Target, an EthD domain-containing protein from Eurotiales: MADKPVKFAITHYRLPKHSHEDFIKWIVEVHIPKAIPVFRKYGVIDYTLFVTPPALSDFMNQRVQGSRPTWDVADYDCVIEYIFPSIDVIDKIMPDPEWLEACADQFDWVDVPKALVSLGYATTYFQKGEAVVLPK

Starting design, an 87-residue minibinder: SEAKRRRAEALKRALARFTRFFFDHIGQNARRFEEAMRKRARGDPPDPNDLFATMTPAQFAAYQGSLLAFYLFAVGIALAMLRELLQ

Predicted complex (target, then binder):
């Protein structure tokens, strides 16, 4: 039987001593290059960095204030999103020595206790201006 | 097997480095918190770049405890893998 792909998403908050820009730069230029060989090793399908800059969060705060005052705009710096080929991959990556090395400096950059993890399934129904075939 | 032994040695080395980085970080946080407390006692305004500037001792303990819980979880998984490789 084919394994079912899963999406793993985790919010990231920077430590206050770093700017948002330096934090994203560290992720892109330092962390991701160390992580990519691990992604290849375990067949990670997709890795996406969803960046939420302060300017765009401020823009959204101004808009929700007047129309949806009970809505909160997210205050994290980014969300890291993985598509794994199966849920089993999570347990294989975590103890990998290359992964431990790739994550070693995160305590200097990330407010780890604030992280929120989501695990689930992502389905694309509309892409590049077109509806994708819907399951029945 | 020789491949399992090499992987076990790599995991031991990575775990040792991870542990060193972790406890260096924990110690640095403790020094930063003590300095933040000294600054408060002097009446200095809180440093906006210091995560600990306005934490109570209980909040600081919870912060360090959350990091330790994360560390212990990661180490537990790594030790289980190591045990499997050495069988």

The site on the target was largely helical, with loops at its edges. It combined a nonpolar surface (Met94, Pro95, Pro97, Leu100, Ala104, Phe107, Val112 and Pro113) with acidic residues such as Glu101, Asp105 and Asp108, and a separate loop contributed Pro16 and Lys17. The binder met it with two helices and the loop between them. All structures and binding outcomes here are predictions, with no measurements behind them.

In round 1, Q28N was checked in silico and looked like a downgrade from the starting design. Gln28, in the binder's first helix, had only grazed the target's Asp108, yet the shorter amide left no reliable bound pose. So faint a contact did not explain the loss.

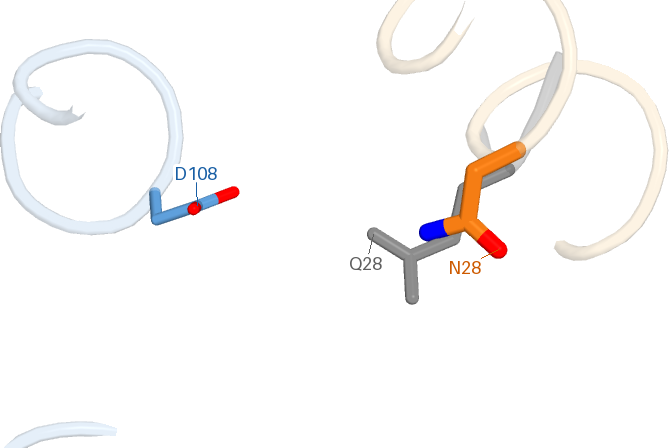
Q28N near the target's Asp108, with the old side chain in gray, the new one in orange and target residues in blue. Dashes in these pictures mark polar contacts in a single prediction; the text follows the consensus of the predictions, so the two can differ.

The S66K form was predicted to bind better than the starting design, and it became the current lead. In the binder's second helix, serine and lysine both rested against the target's Pro113. Lysine's longer hydrocarbon stem may have covered the proline ring more fully while its charged tip stayed in water.

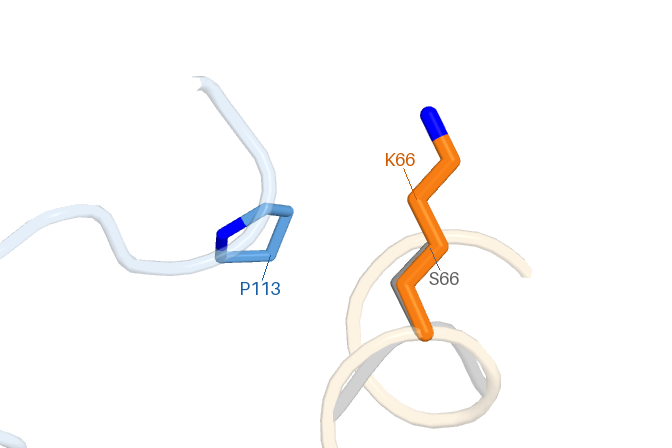
S66K beside the target's Pro113.

If L67W were made, binding would probably be severely compromised. Leu67, in the binder's second helix, had nestled among the target's Phe107, Val112 and Pro113, whereas the tryptophan variant could not be placed with confidence. The double ring was probably too large for that space.

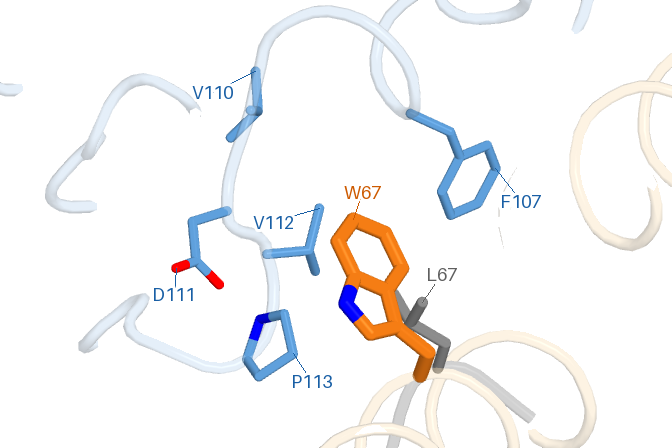
L67W with the target's Phe107, Val110, Asp111, Val112 and Pro113.

Checked computationally in round 4, F22H looked like a major downgrade. Phe22, in the binder's first helix, had lain against the target's Phe107, and no dependable pose remained with histidine. A smaller, more polar ring was presumably a poor partner for that hydrophobic side chain.

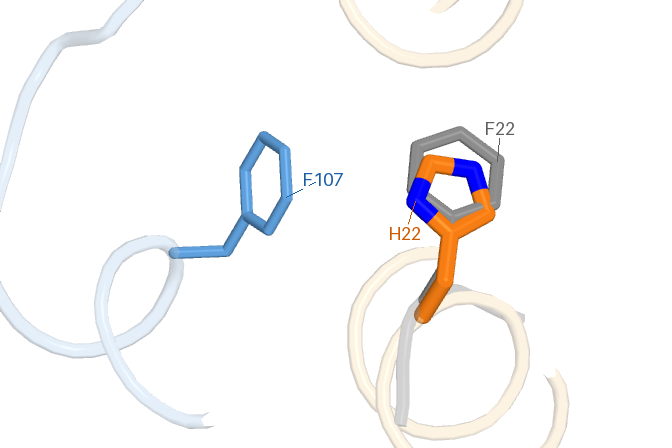
F22H beside the target's Phe107.

Against the target, the modelled L67F form performed far worse than the current lead. The binder's leucine contacts with target Phe107, Val112 and Pro113 again gave way to an uncertain pose. Since both aromatic replacements were hydrophobic, the position seemed to depend on leucine's size and branched shape.

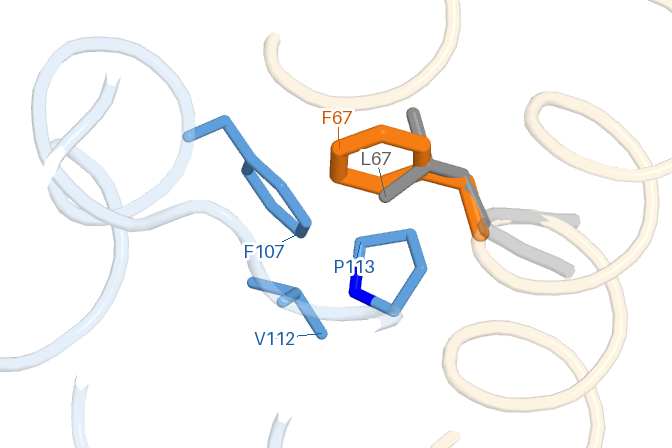
L67F among the target's Phe107, Val112 and Pro113.

If A10L and L15V were made together, binding would probably be unaffected, and the pair was not kept. In the binder's first helix, residue 10 met the target's Pro97 and residue 15 skimmed its Leu100, both before and after. The binder's Ala78 gained a contact with target Pro95, without evident benefit.

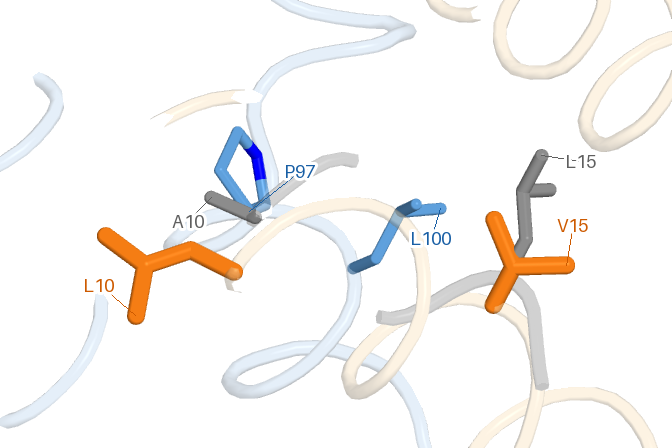
A10L and L15V near the target's Pro97 and Leu100.

Round 7 examined F22W with A78W in silico, and the pair looked like a steep downgrade. The binder's Phe22 had pressed on target Phe107, while Ala78, in its second helix, had scarcely reached target Pro95. The variant had no trustworthy pose. Either tryptophan could have crowded the interface, but their effects were not separated.

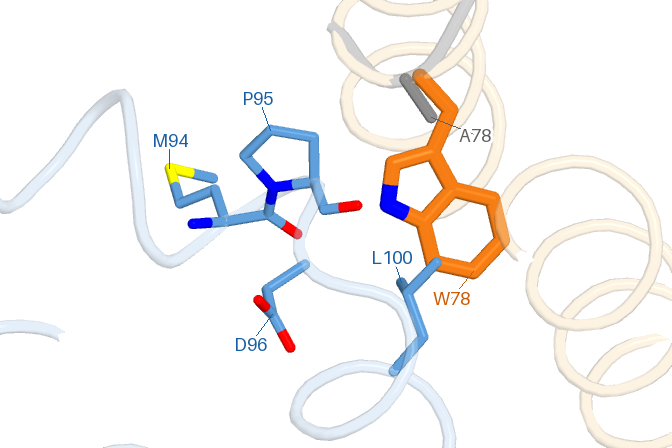
A78W, laid onto the earlier design's pose, with the target's Met94, Pro95, Asp96 and Leu100.

The form carrying L51K and F70K was predicted to perform far worse than the current lead. Leu51, in the binder's loop, had touched target Pro16, and Phe70, in its second helix, had covered target Phe107 and Val112. No convincing complex emerged with the lysines. Burying charge against nonpolar groups was a plausible cost, though neither mutation could be blamed individually.

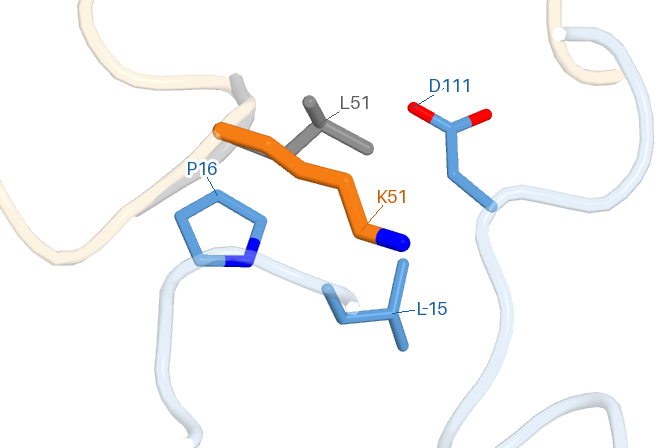
L51K, superimposed on the earlier design's pose, with the target's Leu15, Pro16 and Asp111.

Were Q28Y made, binding would probably be compromised. The binder's Gln28 had no consistent target contact in the current lead, but tyrosine left the pose in doubt. Both a smaller and a larger residue had thus fared worse than glutamine, for reasons the contacts did not reveal.

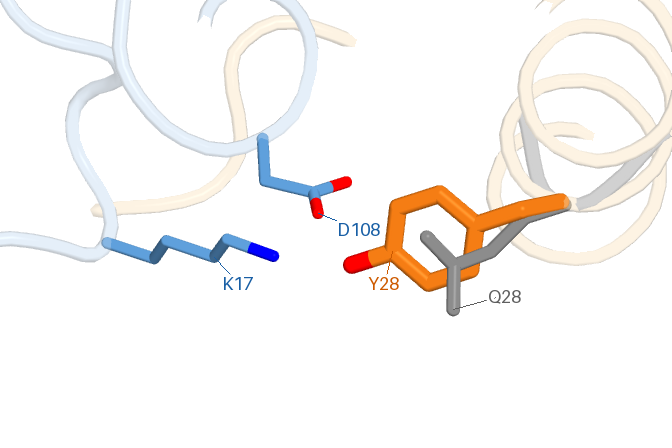
Q28Y, laid onto the earlier design's pose, near the target's Lys17 and Asp108.

In round 10, computation marked K66L as a large downgrade. The binder's Lys66 had leaned on target Pro113, and the leucine variant found no reliable placement. Serine and lysine had both supported a pose, suggesting that this position preferred a polar group or could not accommodate leucine's branching.

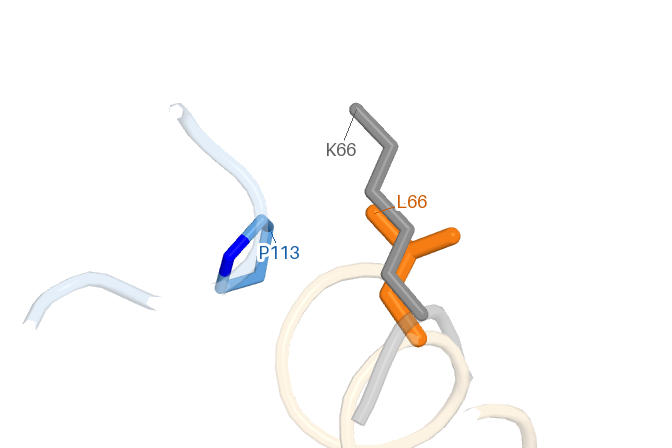
K66L beside the target's Pro113.

The Y63H form performed worse than the current lead in the predictions. Tyr63, in the binder's second helix, had also rested on target Pro113, and histidine made the arrangement uncertain. Aromatic faces often pair well with proline, and tyrosine's larger ring may have done so better.

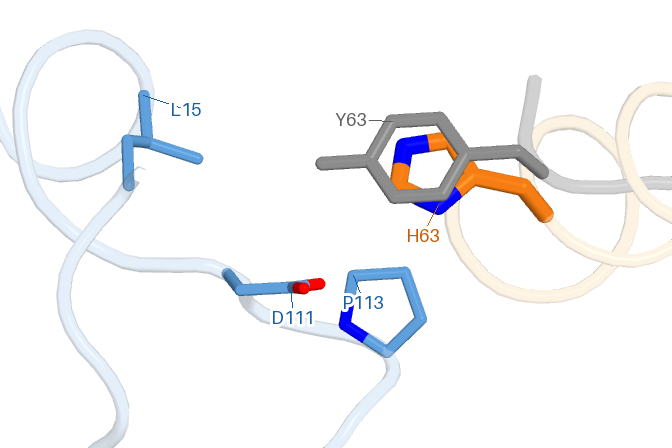
Y63H with the target's Leu15, Asp111 and Pro113.

If L11R and L15K were introduced into the binder's first helix, binding would probably stay about the same. Leu11 had brushed target Pro95, Pro97 and Leu100; Arg11 settled against Pro97, and residue 15 still only grazed Leu100. The binder's Ala10 lost its contact with Pro97, and its Arg7 lost a hydrogen bond to target Tyr42 and a salt bridge to target Asp96. These changes either balanced or mattered little, and the pair was not kept.

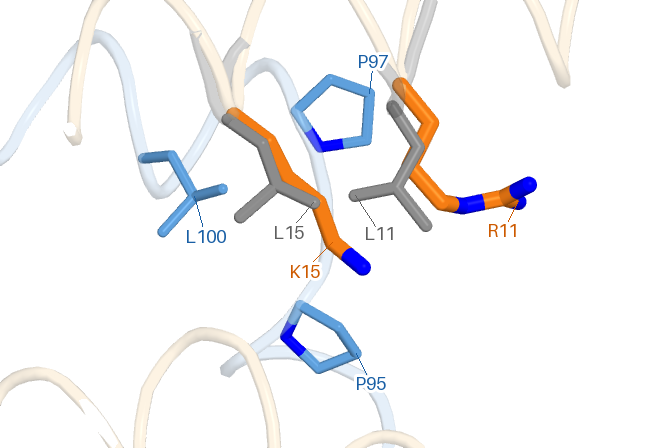
L11R and L15K near the target's Pro95, Pro97 and Leu100.

Checked in silico in round 13, M81R looked like an upgrade, and it joined S66K in the current lead. Late in the binder's second helix, arginine lay against target Pro95 as methionine had, while the binder's Arg7 lost its links to target Tyr42 and Asp96. The contacts offered no clear reason for the gain.

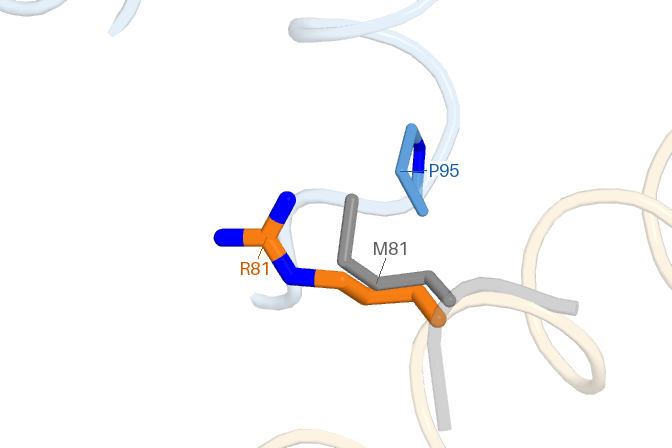
M81R beside the target's Pro95.

The R13V form was computed to perform on a par with the current lead and was set aside. Arg13, in the binder's first helix, had made only glancing contact with target Glu101, and valine made no lasting contact. Apparently there had been little to lose.

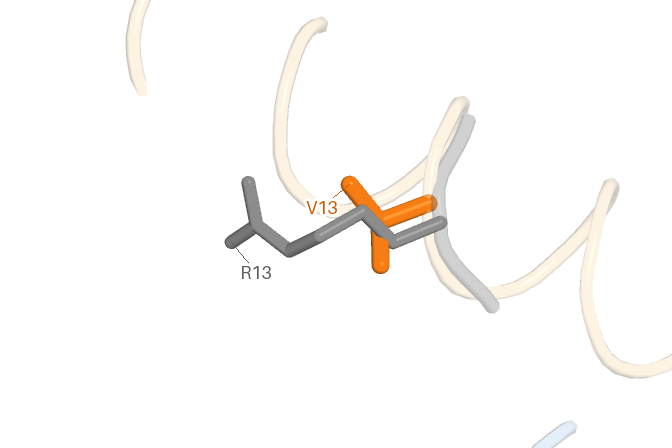
R13V, with no target residue close enough to be drawn.

If F21K were made, binding would probably be improved, and this mutation was carried forward. Phe21, in the binder's first helix, had lain against target Ala104 and Asp105. Lysine kept the Ala104 contact and formed salt bridges with target Asp105 and Asp108, so its nonpolar stem and positive tip seemed to suit this mixed surface. The binder's Arg17 also gained a salt bridge to Asp105, and its Tyr63 reached target Asp111.

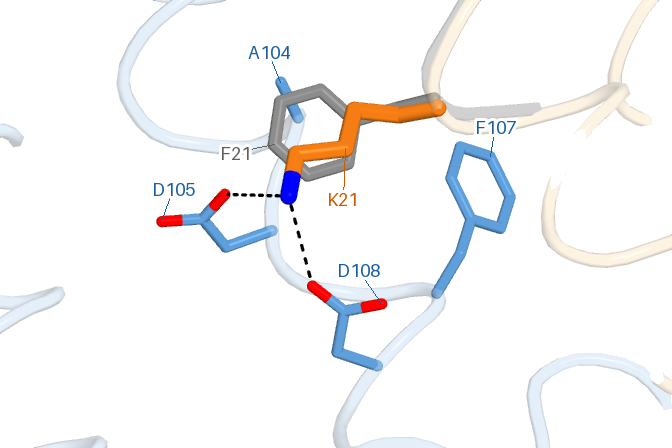
F21K with the target's Ala104, Asp105, Phe107 and Asp108.

In round 16, L51Y looked like a downgrade when modelled. In the binder's loop, tyrosine preserved leucine's contact with target Pro16 and added a hydrogen bond to target Asp111. The binder's His25 also met target Leu15, and its Arg32 no longer sat close to target Lys17. These seemingly favorable changes did not explain the result, a reminder that added contacts need not improve a design.

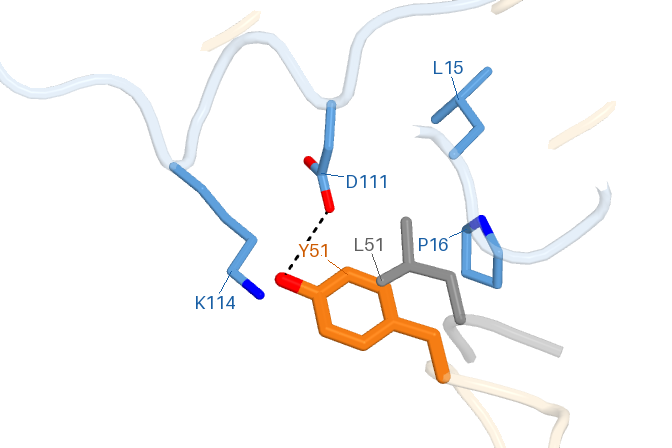
L51Y with the target's Leu15, Pro16, Asp111 and Lys114.

The A53G form matched the current lead in predicted binding and was not retained. Neither alanine nor glycine at this binder loop position engaged the target consistently.

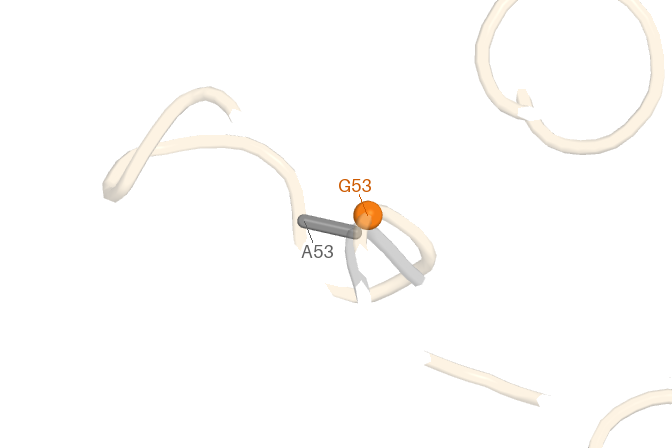
A53G, with no target residue near enough to be shown.

Were N49D made, binding would probably be unchanged, so the current lead stood. Both residues, in the binder's loop, merely skirted target Pro16 and Lys17. The new negative charge formed no salt bridge with that lysine.

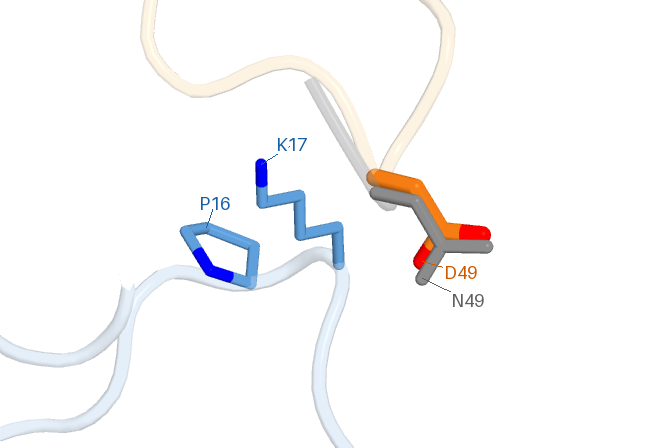
N49D near the target's Pro16 and Lys17.

Round 19 checked R7E with R32Q in silico; the pair looked like an upgrade and was kept. Both lay in the binder's first helix, where residue 7 had no stable target contact before or after. Arg32 had placed a positive charge near target Lys17, whereas neutral Gln32 made no persistent contact. Relief of that repulsion was a plausible explanation, although neither mutation was tested alone.

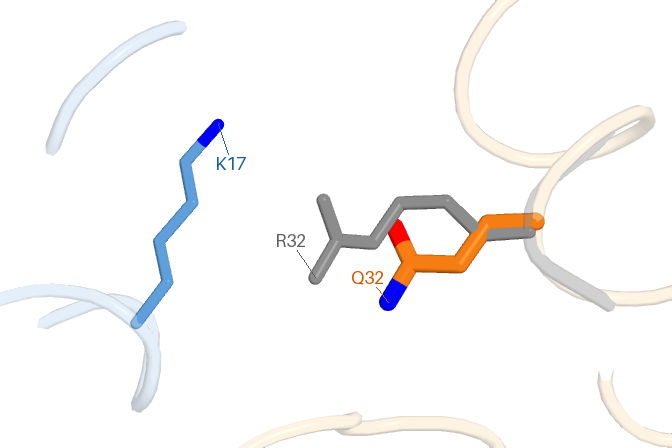
R32Q near the target's Lys17.

The best design overall carried R7E, F21K, R32Q, S66K and M81R. It was predicted to bind far better than the starting design, with a confidently modelled interface.

Final design: SEAKRREAEALKRALARFTRKFFDHIGQNARQFEEAMRKRARGDPPDPNDLFATMTPAQFAAYQGKLLAFYLFAVGIALARLRELLQ

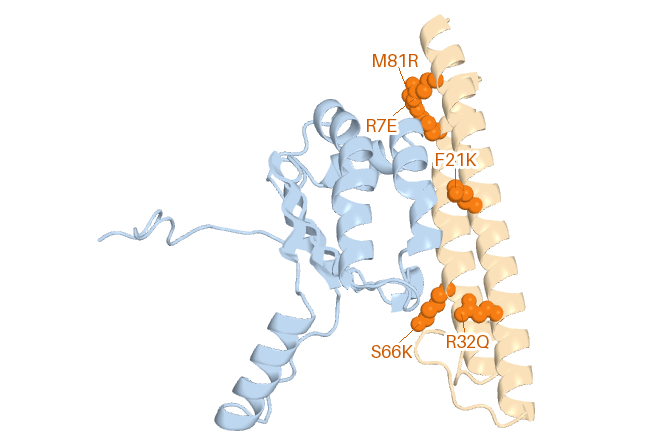
The whole final complex, with the target in pale blue, the binder in pale orange and the side chains that differ from the start as orange spheres.

For this target, the predictions favored a closely fitted hydrophobic core, with the binder's Phe18, Phe22, Leu67 and Phe70 over the patch formed by target Phe107, Val112 and Pro113. Beside it, the binder's His25 hydrogen-bonded to the backbone of Phe107, and its Tyr63 met target Asp111 and Pro113. Binder Ala10, Ala14, Phe73 and Ile77 extended the nonpolar contact across target Met94, Pro95, Pro97 and Leu100, while binder Leu51 covered target Pro16.

Around that core, the predictions favored long, positively charged side chains at particular binder positions: Arg17 and Lys21 facing the target's acidic Glu101, Asp105 and Asp108, and Lys66 and Arg81 lying against its prolines. They disfavored aromatic rings at binder position 67, histidine at 22 or 63, leucine at 66, tyrosine at 51, and asparagine or tyrosine at 28. Less certainly, because the evidence came from paired mutations, they argued against adding bulk or charge to the core and against placing a positive charge beside the target's Lys17.